The target was a bacterial VapC family toxin from a type II toxin-antitoxin system. Its binding site consisted mainly of helical surfaces and the loops that follow them.

Target sequence: MKYLLDTHILIWWAENNKKLKPKYKEIIADPVNMIFISVVSVWEVIIKTKLKKIRLKTSIEKIIERYGFHILDIRIDHVLELNKLKDYHKDPFDRLLITQSKVEDLTLLTDDKLINQYFKRNI

Starting design, a 93-residue minibinder: SLPRRLLGLLSPAFHAEVVREVRSAASLLEAKRRLAALFRKYKVLDVDANSEGVFRRRKEGAGGEGDEPLSEEEEAFLARFMARVEILWESAR

Folding the sequences together gives this model.
Amino acid sequence: MKYLLDTHILIWWAENNKKLKPKYKEIIADPVNMIFISVVSVWEVIIKTKLKKIRLKTSIEKIIERYGFHILDIRIDHVLELNKLKDYHKDPFDRLLITQSKVEDLTLLTDDKLINQYFKRNI
Amino acid sequence: SLPRRLLGLLSPAFHAEVVREVRSAASLLEAKRRLAALFRKYKVLDVDANSEGVFRRRKEGAGGEGDEPLSEEEEAFLARFMARVEILWESAR
């Protein structure tokens, strides 16, 4: 199966953080799942690192390489999909992750209740 | 990256067996041995795991002089596969 990680899930995986639910850890650890990381999340990690809100021991680039995660670039059709996205969530990073998951037919892995509203209504 | 290797990796049965065999293995070495057998069964790679848990091409070579080394691509695939398998095995503890 194909998963897109939200930024917090990626950070918690990289930290081996106990906040990462065991079921999500098992999904990411299953080597037959395709795990996608958006450039949006890499950008957010860089911002949070510069603001000293997080400190990863290993660069995000090395984590992606080590575990064979796939980098998902930003494309114009991902951005244009924002025109259809309801205004439940205001964070521009998360809004773009939502549209990328919809356009690319990826399961967005997140524990954010506001983000999950977009998928409950879209089912 | 061969068509046959891809067919094995896409098999739902392969996916189910990998998860089951890794989670239930008593040691990471046993998990690696089981995975080598699964790679052969599904024609993903023709490998064994030695007593130290190192993957190597299966011994029966056409020339009989020794094992052909794994390609750089094959080694990278196994390294990435095993990095996640180790976490999967540990999380089942």

All structures and binding effects described here were predicted by computation, and none was measured.

On the target, a helix carrying Lys25 to Ala29 ran into a loop from Asp30 to Asn33, with Trp13 and the stretch from Glu65 to Phe69 nearby. Helix 1 of the starting binder placed Phe14 and His15 against target Val32 and paired Arg23 with target Glu26. Helix 3 met the site with Arg80, Phe81, Ala83, Arg84, Val85, Ile87 and Leu88.

## Round 1: p.Val85Ala

With p.Val85Ala in helix 3, the modelled interface improved over the starting design. Valine had rested against target Pro31, whereas alanine only grazed Pro31 and Ala29. Binder His15 also gained packing and a hydrogen bond with target Asp30, so the smaller side chain may have let the binder settle closer. This variant became the running best.

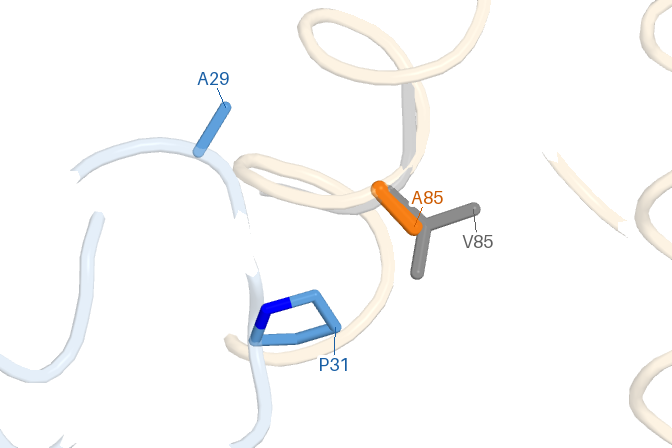
Binder p.Val85Ala beside target Ala29 and Pro31, with the old side chain in gray, the new one in orange and target residues in blue. Dashes in these pictures mark polar contacts in a single prediction; the discussion ignores those that don't recur across predictions.

## Round 2: p.Val19Lys

The helix 1 substitution p.Val19Lys was predicted to bind better and was carried forward. Valine had hardly reached target Asp30, but the longer, positively charged lysine lay against target Glu26 and formed a salt bridge with it, a plausible source of the gain. Binder His15 lost its contacts with target Asp30, while binder Ala85 settled onto target Pro31.

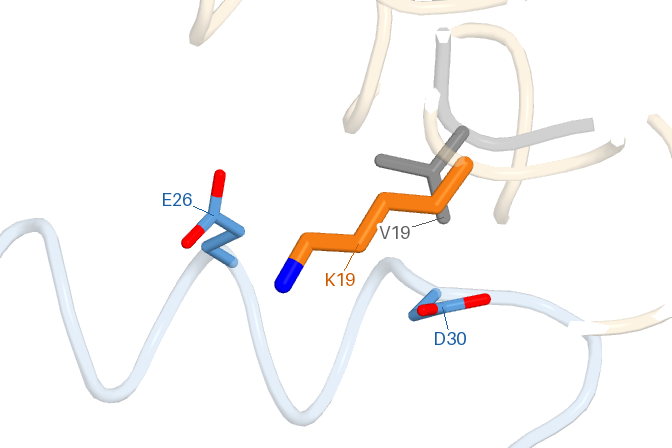
Binder p.Val19Lys with target Glu26 and Asp30.

## Round 3: p.Arg84Met

Predicted affinity was far lower with p.Arg84Met in helix 3. Arginine had hydrogen-bonded to the backbone of target Ile28, Asp30 and Asn33 while lying against Ala29, Pro31 and Tyr67. Methionine's side chain is long but cannot donate such bonds, and the variant could not be placed reliably on the target. Arg84 stayed.

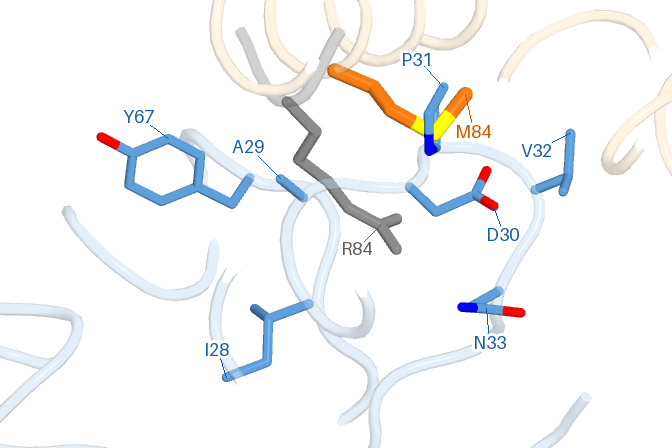
Binder p.Arg84Met laid onto the earlier design's pose, with target Ile28 to Asn33 and Tyr67.

## Round 4: p.Arg84Val

The p.Arg84Val variant greatly underperformed the running best in silico and was dropped. No dependable binding arrangement emerged. Short and nonpolar, valine presumably could neither reach the target backbone that arginine had held nor satisfy its carbonyls.

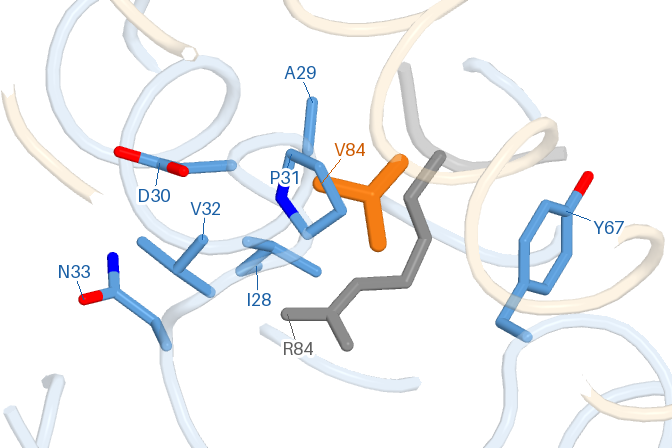
Binder p.Arg84Val superimposed on the earlier pose, near target Ile28 to Asn33 and Tyr67.

## Round 5: p.Arg84Ile

The substitution p.Arg84Ile was predicted to destabilize the complex severely and was not kept. The binder's position was again uncertain. Isoleucine offers more hydrophobic surface than valine, but that apparently could not replace arginine's hydrogen bonds.

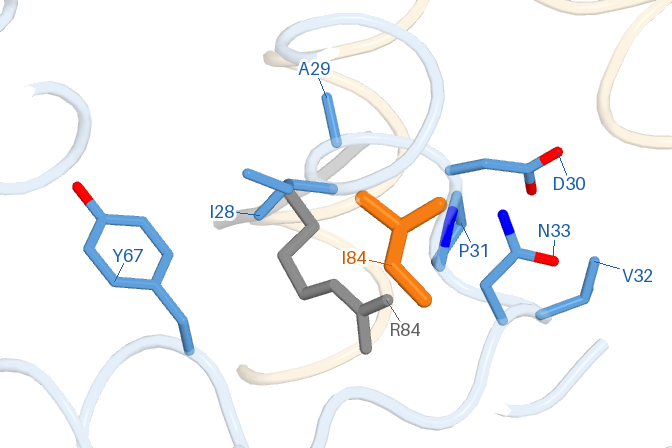
Binder p.Arg84Ile overlaid on the earlier pose, with target Ile28 to Asn33 and Tyr67.

## Round 6: p.Phe81Leu

With p.Phe81Leu in helix 3, the modelled interface deteriorated sharply, so Phe81 remained. In the running best, its ring covered both target Pro31 and Val32, while leucine reached only Pro31. Binder Val18 also lost its packing against target Val32, as did binder Ala85 against target Pro31. The broad ring therefore seemed to support its neighbours' fit as well as its own.

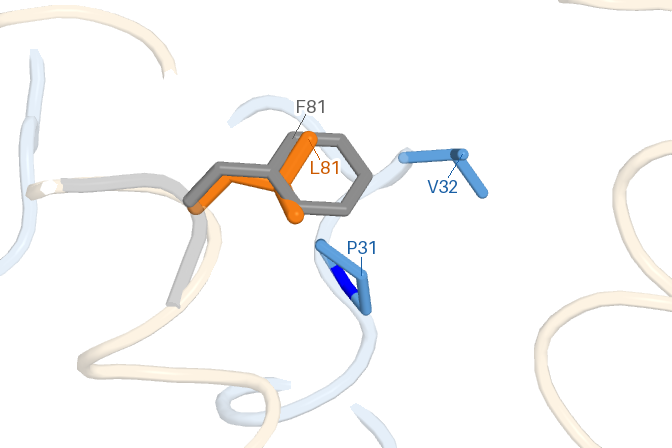
Binder p.Phe81Leu beside target Pro31 and Val32.

## Round 7: p.Ala83Val

The helix 3 variant p.Ala83Val was predicted to bind far worse and was set aside. Both side chains lay against target Tyr67, but with valine, binder Ala85 no longer rested on target Pro31. A bulkier, beta-branched residue may have shifted or strained the helix, although the contacts did not account for so large a loss.

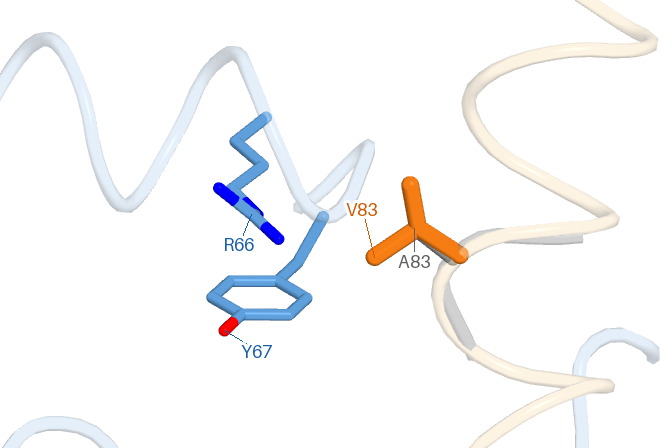
Binder p.Ala83Val with target Arg66 and Tyr67.

## Round 8: p.Arg84Lys

For p.Arg84Lys, predicted affinity was far below that of the running best, which stood. Lysine preserved the positive charge, yet yielded no trustworthy model of the complex. Its single amine probably could not span target Ile28, Asp30 and Asn33 as arginine's flat guanidinium group had.

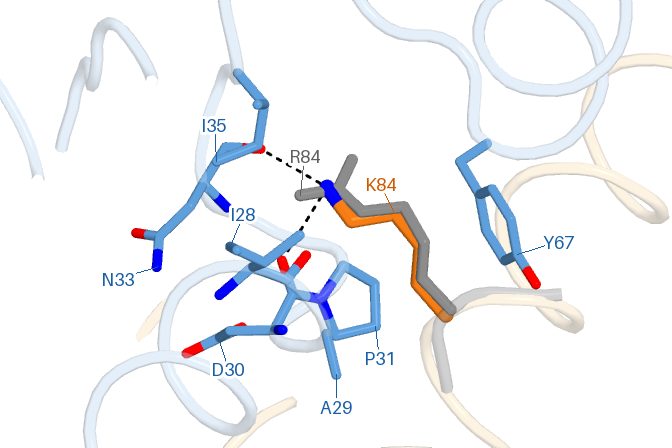
Binder p.Arg84Lys among target residues including Ile28, Asp30, Asn33 and Tyr67.

## Round 9: p.Leu10Asp

The p.Leu10Asp variant outperformed the running best in silico and replaced it. Position 10 lay in a binder loop, where neither residue kept a consistent contact with the target. Elsewhere, binder Arg80 gained a hydrogen bond to the backbone of target Glu65. The benefit was presumably indirect, perhaps because aspartate suited the loop better than a hydrophobic leucine.

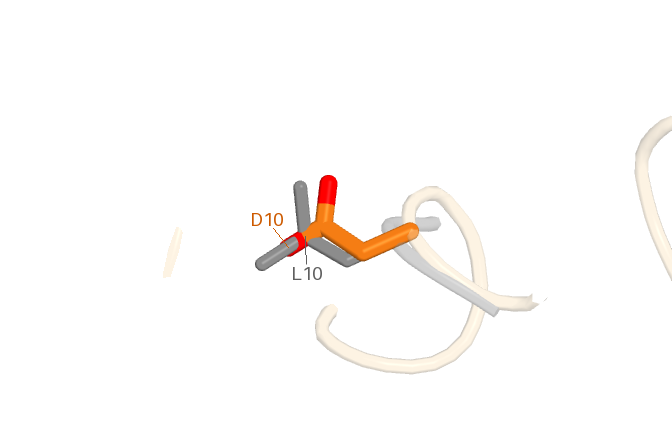
Binder p.Leu10Asp, with no target residue near enough to be drawn.

## Round 10: p.Arg80Lys

Predicted affinity was essentially unchanged by p.Arg80Lys in helix 3, and arginine was retained. Lysine still lay against target Gly68, and it exchanged the hydrogen bond to the Glu65 backbone for a salt bridge with that residue's side chain. Either long, positive residue appeared to suit this spot.

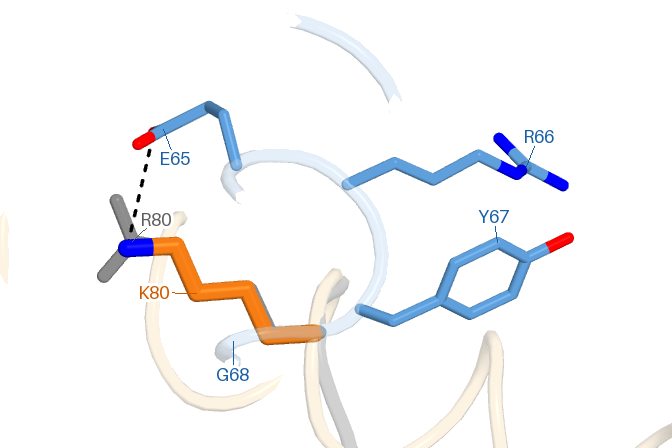
Binder p.Arg80Lys beside target Glu65 to Gly68.

## Round 11: p.Arg80His

The substitution p.Arg80His was predicted to destabilize the complex and was discarded. Histidine kept the backbone hydrogen bond to target Glu65 and the contact with Gly68, and added packing against Tyr67. Binder Ala83 also met target Arg66. These contacts did not explain the decline, which may have reflected histidine's shorter reach and mostly neutral ring.

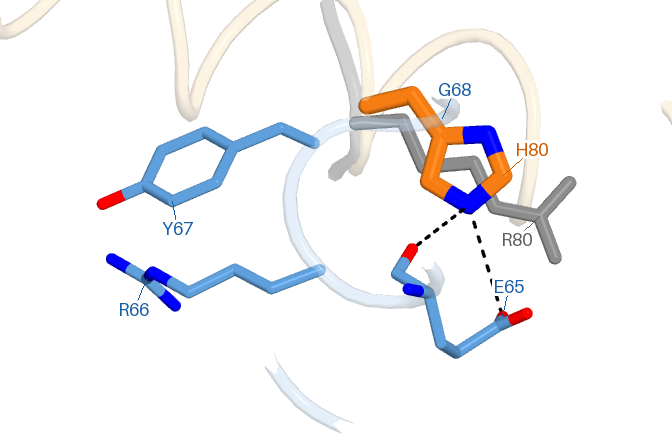
Binder p.Arg80His with target Glu65 to Gly68.

## Round 12: p.Leu88Met

In silico, p.Leu88Met in helix 3 performed on a par with the running best, so leucine stayed. Both residues rested against target Ala29 and Asp30, suggesting that a hydrophobic side chain of about this size sufficed, branched or not.

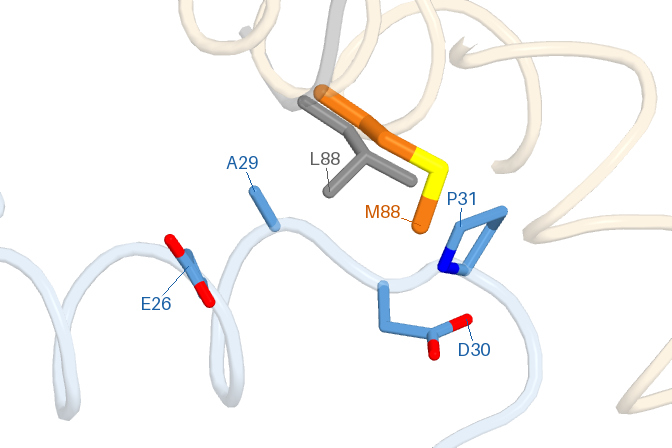
Binder p.Leu88Met near target Glu26, Ala29, Asp30 and Pro31.

## Round 13: p.Arg23Asn

The helix 1 variant p.Arg23Asn was predicted to bind about equally well and was not adopted. Arginine's salt bridge to target Glu26 disappeared, and the shorter, neutral asparagine only brushed that residue. The loss may have mattered little because binder Lys19 already paired with the same glutamate.

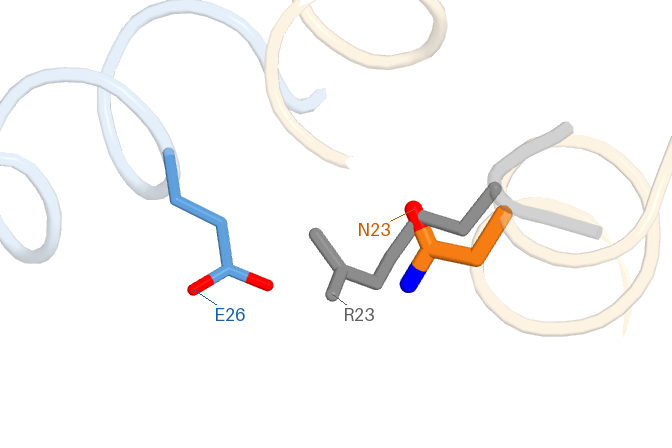
Binder p.Arg23Asn beside target Glu26.

## Round 14: p.Arg84Leu

With p.Arg84Leu, predicted affinity fell steeply, leaving the running best in place. No convincing bound arrangement was found. Leucine favors helices, so the likelier problem was once more the absence of arginine's hydrogen bonds to the target backbone.

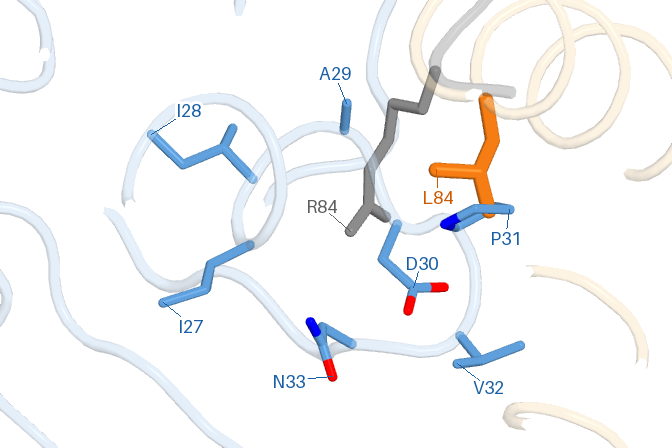
Binder p.Arg84Leu laid onto the earlier pose, with target Ile27 to Asn33.

## Round 15: p.Ile87Val

The modelled interface deteriorated with p.Ile87Val in helix 3, and isoleucine was kept. It had nestled against target Trp13, Ala29 and Tyr67. Valine held Trp13 and Ala29 and picked up Lys25, but lost Tyr67. One carbon smaller, it seemed unable to bridge the two aromatic residues.

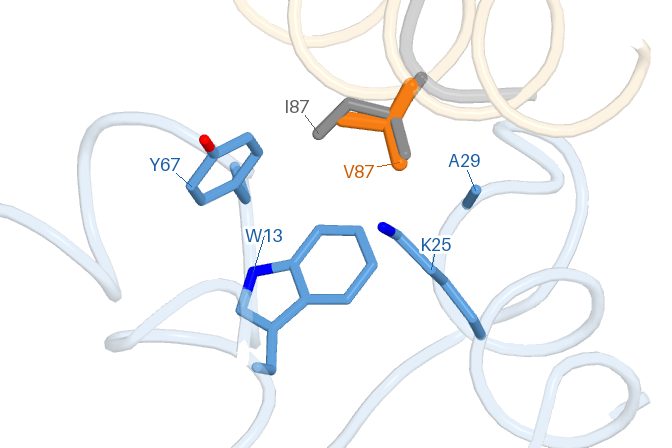
Binder p.Ile87Val with target Trp13, Lys25, Ala29 and Tyr67.

## Round 16: p.Ala85Gly

The p.Ala85Gly variant underperformed in silico, so Ala85 remained. Alanine's methyl group had sat against target Pro31, whereas glycine scarcely met Pro31 or Ala29 and may also have loosened helix 3. Together with round 1, this suggested a space best filled by a methyl group.

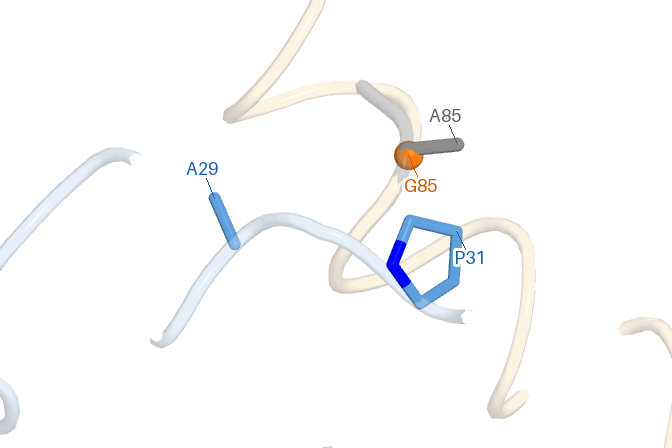
Binder p.Ala85Gly beside target Ala29 and Pro31.

## Round 17: p.Phe81Asp

The substitution p.Phe81Asp was predicted to destabilize the complex greatly and was rejected. The ring's packing against target Pro31 and Val32 gave way to a marginal contact with Pro31, and the binder adopted a different pose. A small, charged carboxylate was probably a poor match for this nonpolar patch.

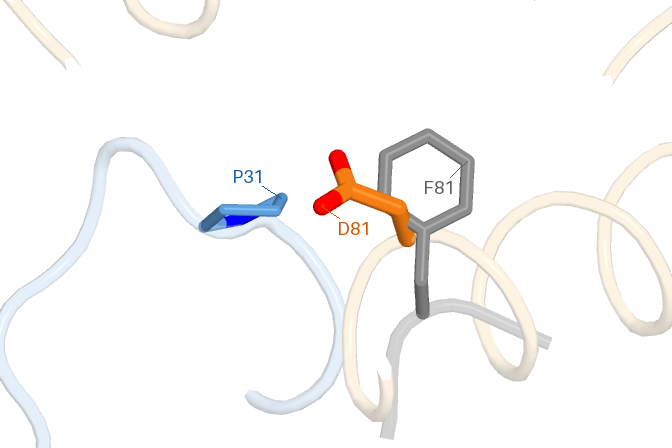
Binder p.Phe81Asp near target Pro31, with the old binder laid onto the new pose.

## Round 18: p.Arg80Tyr

Predicted affinity was lower with p.Arg80Tyr, which was not carried forward. Tyrosine lay against target Tyr67 and Gly68 but lacked arginine's hydrogen bond to the Glu65 backbone, although binder Arg84 gained one to the backbone of target Tyr67. As with histidine, a ring seemed a poor exchange for a flexible, positive side chain.

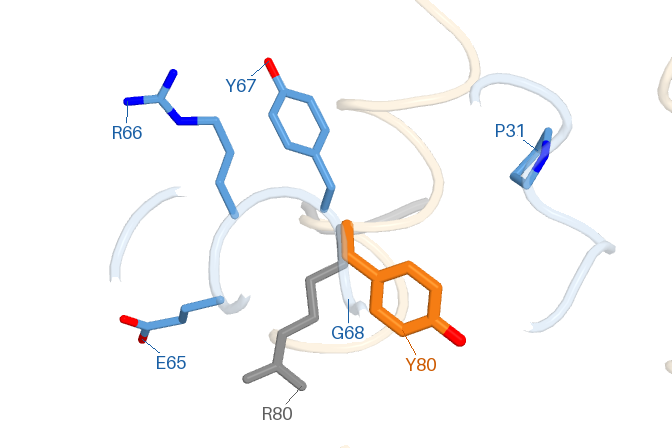
Binder p.Arg80Tyr with target Pro31 and Glu65 to Gly68.

## The final design and what the predictions favored

The best design overall was p.Leu10Asp + p.Val19Lys + p.Val85Ala. It was predicted to bind far better than the start, and its interface was modelled with confidence.

Final sequence: SLPRRLLGLDSPAFHAEVKREVRSAASLLEAKRRLAALFRKYKVLDVDANSEGVFRRRKEGAGGEGDEPLSEEEEAFLARFMARAEILWESAR

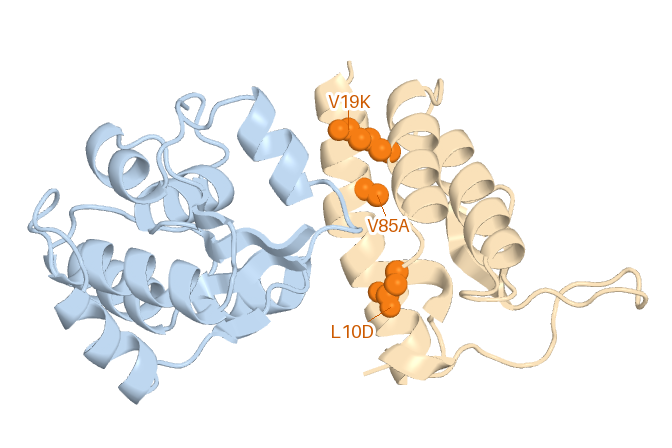
The whole final complex, with the target in pale blue, the binder in pale orange and side chains that differ from the start as orange spheres.

The predictions favored a binder anchored by helix 3 on the target loop around Pro31. Binder position 84 needed arginine, apparently for its hydrogen bonds to the backbone of target Ile28, Asp30 and Asn33. Around it, the preferred binder residues were phenylalanine at 81 over target Pro31 and Val32, alanine at 83 and 85, and isoleucine at 87 against target Trp13 and Tyr67.

Long, positive side chains were favored near the target's glutamates: lysine at binder position 19 for Glu26, and arginine or lysine at 80 for Glu65. The binder tolerated asparagine at 23 and methionine at 88, while aspartate at 10 helped without a steady contact of its own.

In these models, the binder changes to avoid above all were lysine or nonpolar residues at 84, leucine or aspartate at 81, and valine at 83. Histidine or tyrosine at 80, valine or glycine at 85, and valine at 87 carried smaller but clear predicted costs.